Substitutions in a nanobody modelled against a DUF35 domain-containing protein

The target is a DUF35 domain-containing protein from candidate division MSBL1; the chain shown may be one domain of it. The binder is a 124-residue nanobody. All structures are computed rather than measured, and every effect reported here rests on an interface score from a structure prediction model. Residues are numbered sequentially along each chain shown, not by an antibody scheme.

Target sequence: MEGIKCRGCGRLYVPPMMTCISCGSNEFDRVEFEGRGDIVTYTVIHVPPREYKNEAPYTVAIIELEEGAKVTGRVKGDPEKLAIGKSVKLLSEGKYYLFKLITN

Starting design: DVQLVESGGGLVQPGGSLRLSCAYSGSVSGIYNEDWYRQAPGKERELVAGILRYKYTGADSTNYADSVKGRFTISRDSAKNTVYLQMNSLKPEDTAVYYCNAVQIIRRRQYIYWGQGTQVTVSS

Folding the sequences together gives this model.
């Protein structure tokens, strides 16, 4: 998973980020994130915006990555198995990040 | 809290070598980034070298500014909670205050720490 590190202070983000919130730098280096995190909050979309009408229902979540950056994405699978704090891993990147629950 | 203390700076002639140390103490679990920065008079602070730790693989990833590649080496001794910057083939343009920096991640929050700096002067 693509991440970025501020060249001014070392803070980590999921791109895009134009200006570091901590130190104001606009220079970043590319780093690789491991694509693992926990669900912070989620919502199941039953009545989607018109552009996504054929994709409902789907889950949109805020994921807190192991690197300490937050990202918005979808969580694949049965919504009844979702809960705040459950661990997920990245399946794909594209128009949106897609995650799945880590089974064990 | 993490405390960072740099040492090893000084005056050296062009072509000489120095090894900087950054000792970190306190609550040191969750340190993921350890970097060296420098700031010359009248210039912005710049990244010199860094180590990123990967949690699941346990591997380290190092990076260097183009101006120091092949001359400087960053290394870590986890048993001593210390990061080193070996500086070889020093040039007058390497004259700066060198700072160590760490990023700590606790409960997925990032905390950033800076040392006080150590002066490196490369002069004839």
């Amino acid at each position: 998973m693509e991440g970025i590190k501020c060249r001014g202070c070392g803070r980590l983000y999921v791109p895009p980020m134009m200006t570091c919130i901590s130190c104001g730098s606009n220079e970043f280096d590319r780093v690789e994130f491991e694509g693992r995190g926990d669900i912070v909050t989620y919502t199941v979309i039953h009545v989607p915006p018109r552009e996504y009408k054929n994709e409902a229902p789907y889950t949109v979540a805020i994921i807190e990555l192991e690197e300490g950056a937050k990202v918005t994405g979808r969580v694949k699978g049965d919504p009844e198995k979702l809960a705040i704090g459950k661990s997920v891993k990245l399946l794909s990147e594209g128009k949106y990040y897609l995650f799945k629950l880590i089974t064990n | 809290d993490v405390q960072l203390v740099e040492s090893g700076g000084g005056l050296v002639q062009p072509g000489g070598s120095l090894r900087l140390s950054c000792a970190y103490s306190g609550s040191v679990s969750g340190i993921y980034n350890e970097d060296w920065y420098r700031q010359a008079p009248g210039k912005e602070r710049e990244l010199v070298a860094g180590i990123l730790r990967y949690k699941y693989t346990g591997a380290d990833s190092t990076n260097y500014a183009d101006s120091v590649k092949g001359r400087f080496t960053i290394s870590r001794d986890s048993a001593k909670n210390t990061v080193y910057l070996q500086m070889n083939s020093l040039k007058p343009e390497d004259t700066a205050v060198y700072y160590c920096n760490a990023v700590q991640i606790i409960r997925r929050r990032q905390y950033i720490y800076w040392g006080q700096g150590t002066q490196v002067t490369v002069s004839s």

In its modelled pose, the starting design lays all three CDRs and part of its framework against the target. In CDR1, binder Asp35 forms a salt bridge with target Lys5. In CDR2, Leu52 packs on Val31, while Tyr54, Lys55 and Tyr56 meet the acidic stretch around Glu32, Glu34 and Glu66. In CDR3, Arg108 pairs with Asp38 and Glu66, Ile105 lies on Glu67, and Gln110 and Ile112 cover Arg11 and its neighbours. Framework residues Tyr37, Arg45 and Trp114 contact the loop from Arg7 to Cys9. This design is the first reference; a variant replaces it only if it ranks better.

1. The first variant carries I105L, in CDR3. In the reference, Ile105 packs on the target's Glu67. The variant ranks far worse, and the reference stands. The model finds no dependable pose for it, so no new contacts can be read. Leu matches Ile in size and polarity but not in shape, so the fit of the side chain probably matters here.

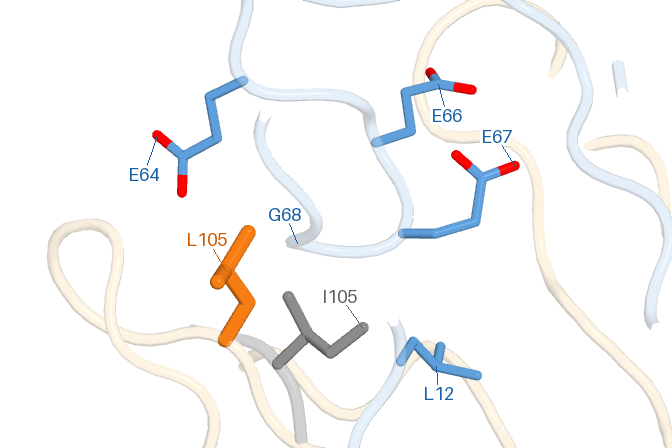
Close-up of I105L, with the old side chain in gray, the new one in orange and the target's Leu12, Glu64, Glu66, Glu67 and Gly68 in blue. Each close-up shows one of several predicted models, with close polar atoms joined by dashes; the text goes by what most predictions agree on, which may be fewer bonds.

2. Two substitutions come together next: L52F in CDR2 and I105F in CDR3. Leu52 packs on the target's Val31, and Ile105 on its Glu67. By the model, this variant is less likely to bind than the reference, which is kept. Its pose is again too uncertain to give contacts. Phe is bulkier than either residue it replaces, so crowding is a plausible cause, but the pair cannot be separated.

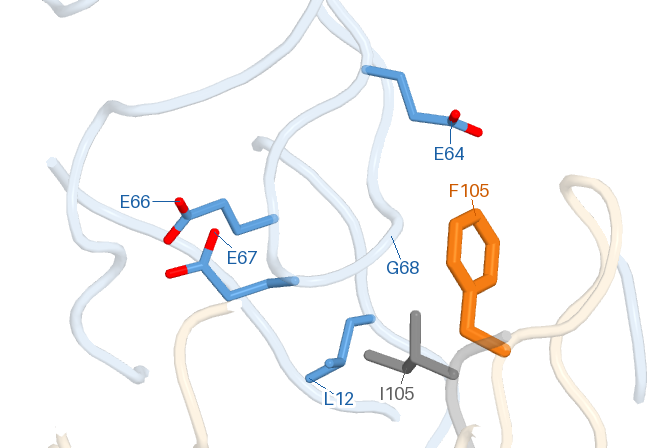
Close-up of I105F, with the target's Leu12, Glu64, Glu66, Glu67 and Gly68.

3. I112N changes a residue late in CDR3. Ile112 packs on the target's Cys9 and Arg11. By the score the variant is far inferior, and the reference does not change. No trustworthy pose emerges for Asn112. The likely problem is polarity: Asn puts an amide where the reference has a purely nonpolar side chain.

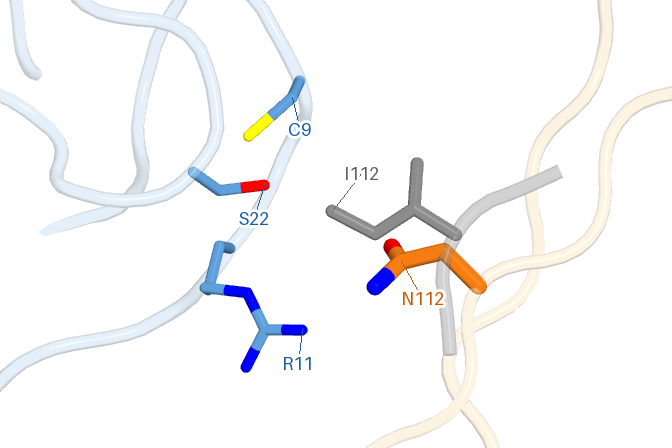
Close-up of I112N, with the target's Cys9, Arg11 and Ser22.

4. At the same position, I112P swaps Ile for another nonpolar residue, one with a smaller and more rigid side chain. The contacts at stake are again those with the target's Cys9 and Arg11. The variant ranks level with the reference, which is retained. Pro112 makes only slight contact with Cys9 and Ser22, and Arg108 no longer packs on Glu66. Elsewhere, binder Asn33 gains a hydrogen bond to Lys5 and packs on Leu12, and Tyr54 reaches Phe33. These gains may offset the losses.

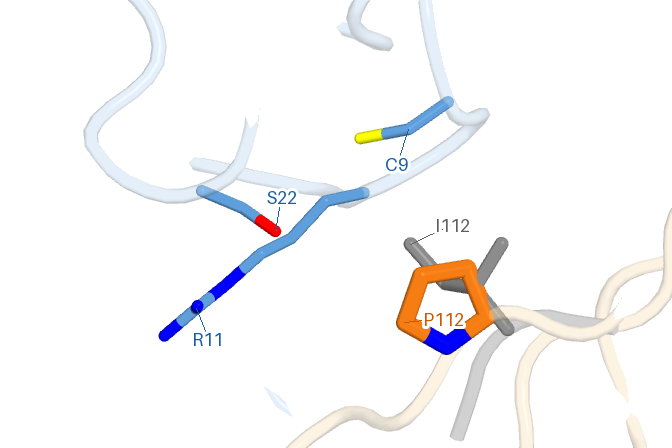
Close-up of I112P, with the target's Cys9, Arg11 and Ser22.

5. Q110L removes a polar side chain from CDR3. Gln110 packs on the target's Arg11 and Leu12, and its side chain hydrogen-bonds to the backbone of Leu12. The variant is far less likely to bind, by the model, so the reference carries on. Its placement is not resolved with confidence. Leu can offer nonpolar contact but cannot make the side-chain hydrogen bond, which is the probable reason for the drop.

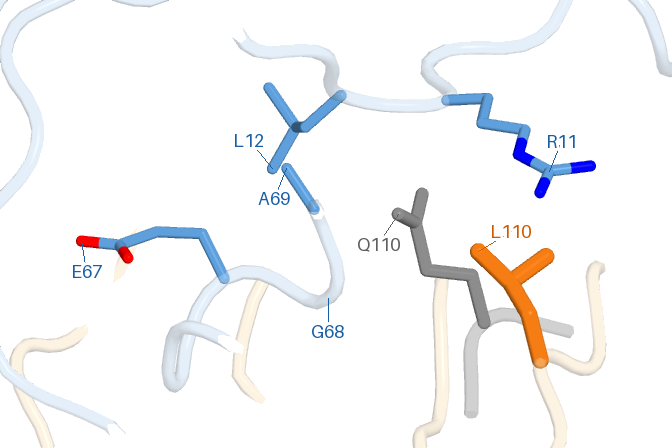
Close-up of Q110L, with the target's Arg11, Leu12, Glu67, Gly68 and Ala69.

6. The next variant pairs Y54N in CDR2 with I112D in CDR3. Tyr54 packs on the target's Glu32 and Glu34 and hydrogen-bonds through its side chain to the backbone of Glu32; Ile112 packs on Cys9 and Arg11. The pair ranks far worse than the reference, which remains in place. With no reliable pose, the contacts of neither new residue are known. A charged Asp in place of nonpolar Ile is a likely liability, but the share due to Y54N is unknown.

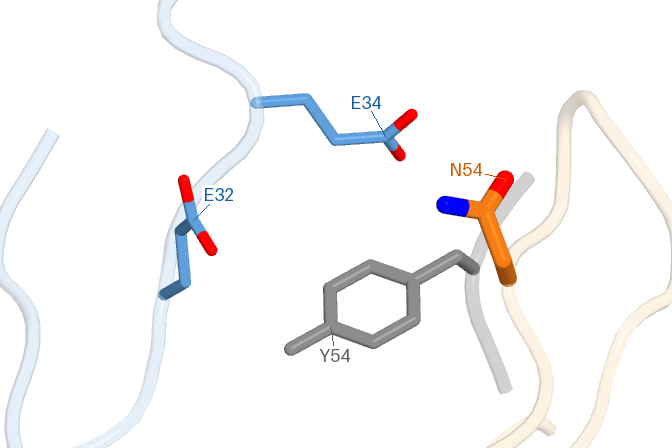
Close-up of Y54N, with the variant laid onto the earlier design's pose and the target's Glu32 and Glu34 drawn.

7. N101D is a small change in CDR3. The side chain of Asn101 hydrogen-bonds to the backbone of the target's Cys9. The variant is inferior by the score, and the reference is kept. The model does not commit to a pose. Asp is close to Asn in size but negatively charged, so the added charge is the likeliest cause.

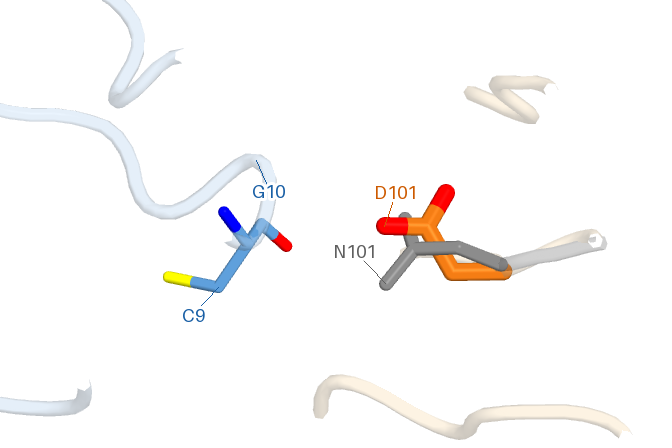
Close-up of N101D, with the variant laid onto the earlier design's pose and the target's Cys9 and Gly10 drawn.

8. I112E places an acid where Ile112 packs on the target's Cys9 and Arg11. One might hope for a salt bridge with Arg11. By the model, however, the variant is far less likely to bind, and the reference is unchanged. No confident placement shows whether Glu112 meets Arg11 at all. The loss probably reflects a charged group replacing a nonpolar one.

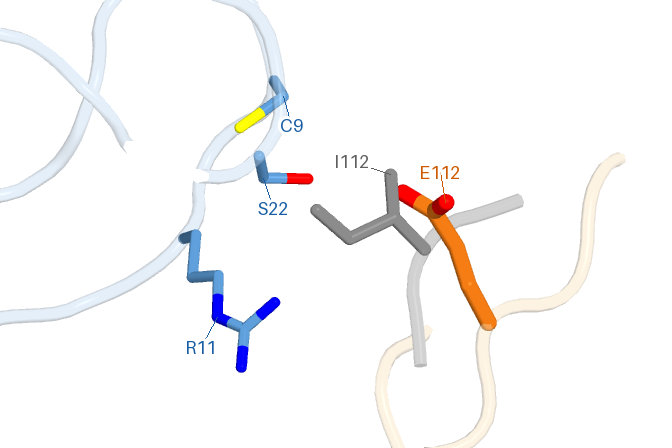
Close-up of I112E, with the target's Cys9, Arg11 and Ser22.

9. D35E keeps the charge in CDR1 but lengthens the side chain. Asp35 forms a salt bridge with the target's Lys5. The variant ranks far worse, leaving the reference as it was. Its pose is uncertain, so the fate of the salt bridge is unknown. Since the charge is the same, the extra length is the likely fault.

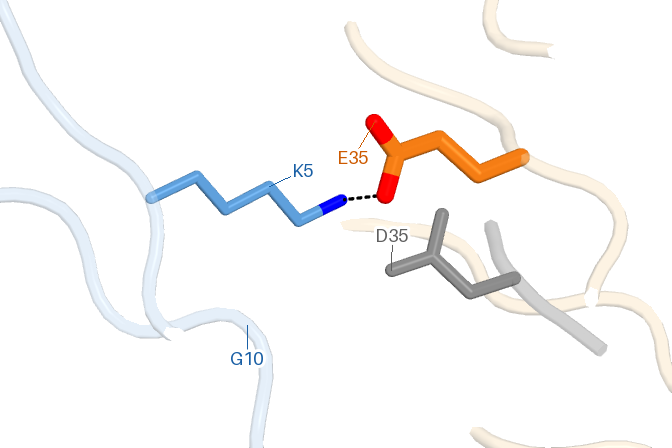
Close-up of D35E, with the target's Lys5 and Gly10.

10. I105S returns to the CDR3 residue that packs on the target's Glu67. The variant is far inferior by the score, and the reference holds. Here too the model yields no firm pose. Ser is smaller than Ile and polar, so it probably gives up the nonpolar contact made here.

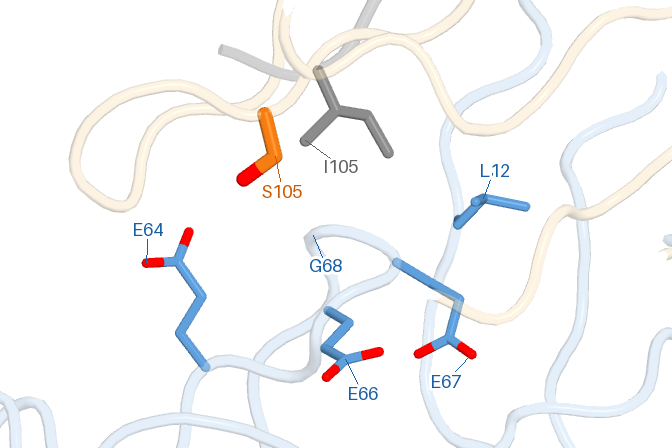
Close-up of I105S, with the target's Leu12, Glu64, Glu66, Glu67 and Gly68.

11. N33S shortens a polar residue in CDR1. In the reference, Asn33 only grazes the target's Lys5 and Gly10. The variant is far more likely to bind, by the model, and becomes the new reference. Yet Ser33 itself makes only slight contact with Lys5. The listed contacts do not explain so large a gain; the smaller side chain may simply sit more easily here.

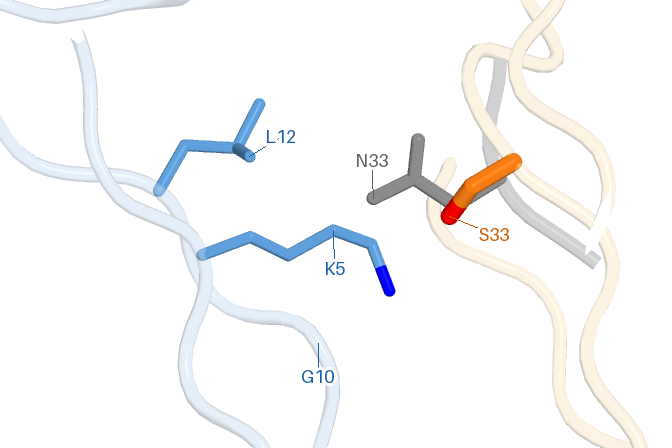
Close-up of N33S, with the target's Lys5, Gly10 and Leu12.

12. Two substitutions are added to the Ser33 design: T57K in CDR2 and R108K in CDR3. Thr57 makes a hydrogen bond from its backbone to the target's Glu34. Arg108 forms a salt bridge with Asp38 and packs on Glu64 and Glu66. The variant ranks better, and both changes pass into the reference. Lys57 now forms a salt bridge with Glu32, while Lys108 keeps the one with Asp38 and packs on Asp38, Glu64, Leu65 and Glu66. A new positive charge facing an acidic surface is a reasonable explanation, though the two effects are not separated.

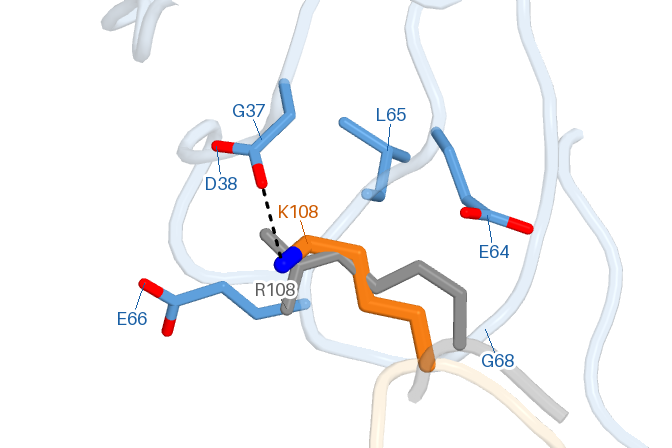
Close-up of R108K, with the target's Gly37, Asp38, Glu64, Leu65, Glu66 and Gly68.

13. Y32V replaces an aromatic residue in CDR1. Tyr32 packs on the target's Leu12. The variant is less likely to bind, by the model, so the reference stays. Val32 hardly reaches Leu12, Leu52 no longer packs on Lys5, and Lys108 no longer packs on Asp38. Ser33 does gain a hydrogen bond to Lys5, without rescuing the rank. The smaller side chain, lacking a ring, probably covers Leu12 too poorly.

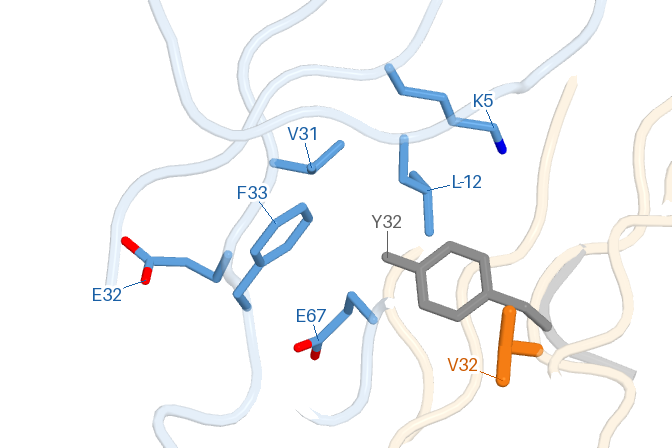
Close-up of Y32V, with the target's Lys5, Leu12, Val31, Glu32, Phe33 and Glu67.

14. Y32F in CDR1 is combined with V103S in CDR3. Tyr32 packs on the target's Leu12, and Val103 on its Gly10. The pair is far inferior by the score and is not carried forward. Phe32 still packs on Leu12, but Ser103 has only light contact with Cys9 and Gly10, and Lys108 stops packing on Leu65 and Glu66. Exchanging nonpolar Val for small, polar Ser may contribute, but the test does not isolate it.

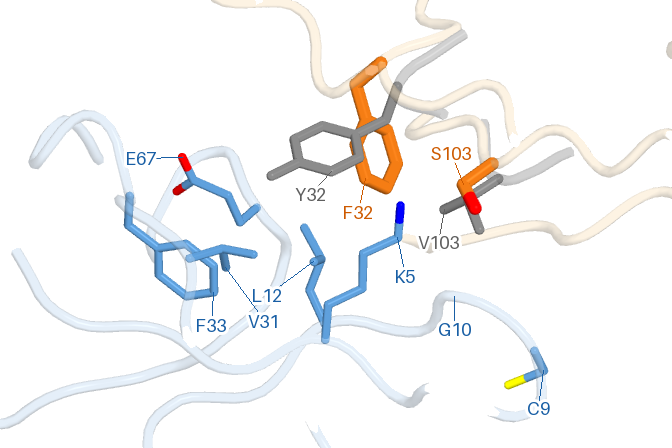
Close-up of Y32F and V103S, with the target's Lys5, Cys9, Gly10, Leu12, Val31, Phe33 and Glu67.

15. N101Y puts a large aromatic residue in CDR3, where the side chain of Asn101 hydrogen-bonds to the backbone of the target's Cys9. The variant ranks worse, and the reference is retained. Tyr101 makes contacts of its own, packing on Lys5 and Gly10 and hydrogen-bonding to the backbone of Gly10. Meanwhile binder Tyr37 loses its hydrogen bonds to the backbone of Arg7 and Cys9 and its packing on Gly8. The bulk of Tyr101 may be what disturbs this neighbouring contact.

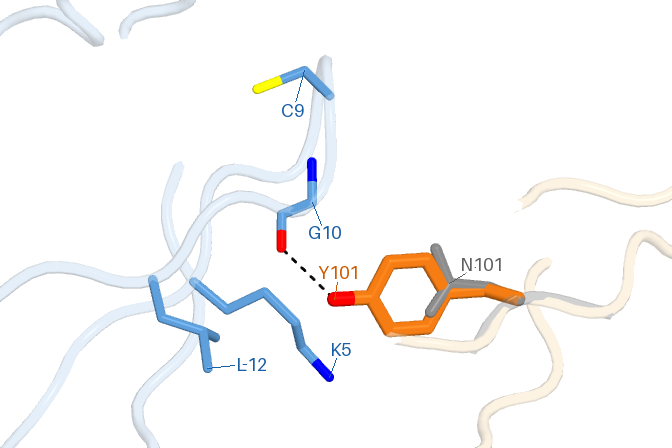
Close-up of N101Y, with the old binder laid onto the new pose and the target's Lys5, Cys9, Gly10 and Leu12 drawn.

16. Y56D in CDR2 is joined by I105A in CDR3. Tyr56 packs on the target's Glu34, and Ile105 on its Glu67. By the model the variant is far less likely to bind, and the reference does not move. Asp56 forms a salt bridge with Arg36 but sits near the like charge of Glu34. Ala105 still packs on Glu67, while Lys108 loses its salt bridge with Asp38. Repulsion between Asp56 and Glu34 is a plausible cost, but the blame cannot be divided between the two substitutions.

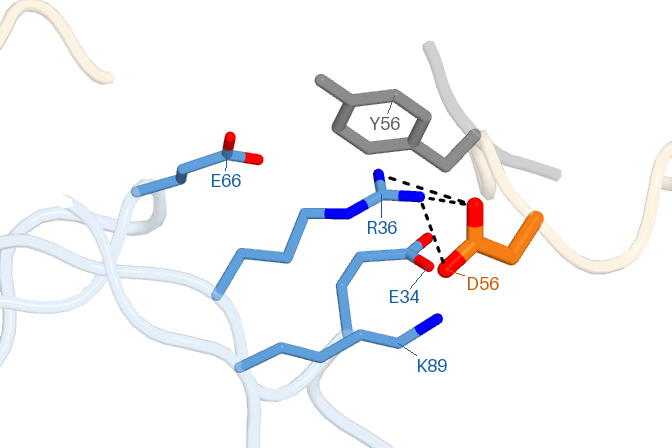
Close-up of Y56D, with the target's Glu34, Arg36, Glu66 and Lys89.

17. Y32N in CDR1 and Y56R in CDR2 are made together. Tyr32 packs on the target's Leu12, and Tyr56 on its Glu34. The variant is inferior by the score, and the reference remains. Arg56 forms salt bridges with Glu34 and Glu66 but also lies near the like charge of Arg36; Asn32 scarcely touches Leu12. Losing the aromatic ring at position 32 may outweigh the new salt bridges, though neither change was tested alone.

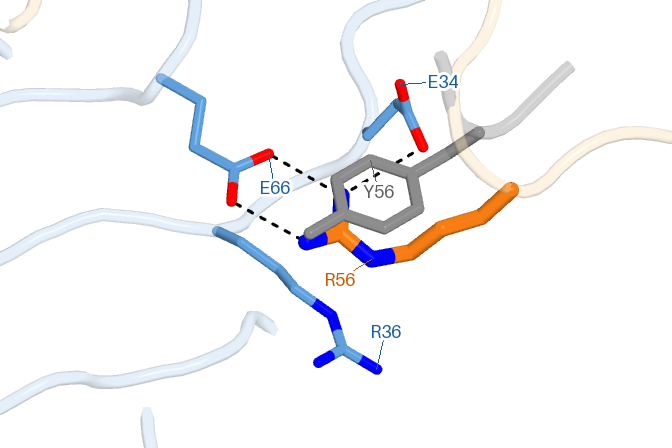
Close-up of Y56R, with the target's Glu34, Arg36 and Glu66.

18. Y54L exchanges an aromatic residue in CDR2 for a smaller, nonpolar one. In the reference, the side chain of Tyr54 hydrogen-bonds to the backbone of the target's Glu66. The variant ranks better and becomes the reference. Leu54 packs on Glu32 and Glu34; Tyr32 gains a hydrogen bond to the backbone of Glu32 and packing on Phe33, and Ser33 hydrogen-bonds to Lys5. Tyr37 loses several contacts with Arg7, Gly8 and Cys9. The gains around CDR1 may outweigh that loss, but the contacts alone do not settle it.

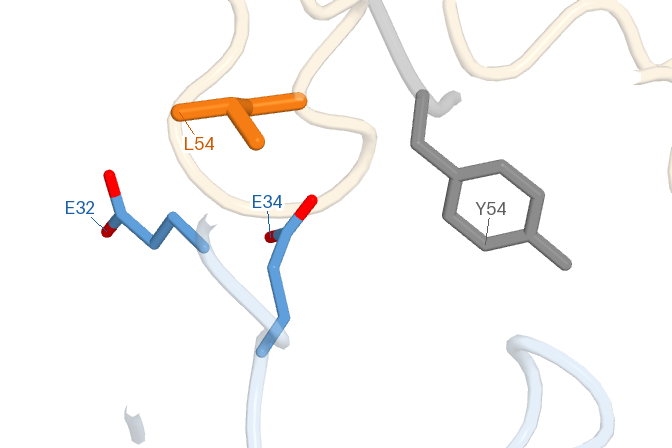
Close-up of Y54L, with the old binder laid onto the new pose and the target's Glu32 and Glu34 drawn.

The last reference is the best design overall. It carries N33S, Y54L, T57K and R108K, and the model rates it far more likely to bind than the starting design, with a confident predicted interface.

Final design: DVQLVESGGGLVQPGGSLRLSCAYSGSVSGIYSEDWYRQAPGKERELVAGILRLKYKGADSTNYADSVKGRFTISRDSAKNTVYLQMNSLKPEDTAVYYCNAVQIIRKRQYIYWGQGTQVTVSS

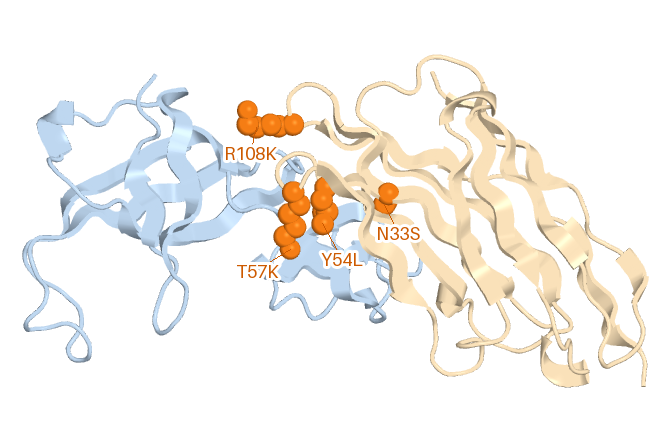
The whole final complex, with the target in pale blue, the binder in pale orange and the side chains that differ from the start as orange spheres.

What this target wants from a binder, as far as the predictions go, is positive charge over its acidic surface and close-fitting nonpolar or polar groups elsewhere. The acidic surface includes Glu32, Glu34, Asp38, Glu64 and Glu66. Lysines at binder positions 55, 57 and 108 suit it in the final model, although 57 and 108 were changed together and 55 was never varied. The predictions favor Leu over Tyr at position 54.

Around Lys5 and Leu12, the predictions favor Asp at 35, where even Glu fares far worse, and small Ser at 33, for reasons the contacts leave open. Tyr at 32 is the safest choice: Val alone ranks worse, while Phe and Asn were tried only alongside other changes.

In CDR3, the side chain at each position has its own demands. Position 105 favors Ile, since Leu and Ser each rank far worse alone; Phe and Ala also appear in poorer variants, but only in pairs. Position 112 favors a nonpolar residue: Pro matches Ile, whereas Asn and Glu fall far behind. Gln at 110 should keep its polar side chain, and Asn at 101 is preferred to both charged Asp and bulky Tyr.

The main things to avoid are polar or charged replacements at 112 and changes of shape or length at 105 and 35. New salt bridges are no guarantee of a better rank, as the paired variant with Arg56 shows. Acidic residues facing the target's glutamates look risky too, though Asp56 was never tested alone.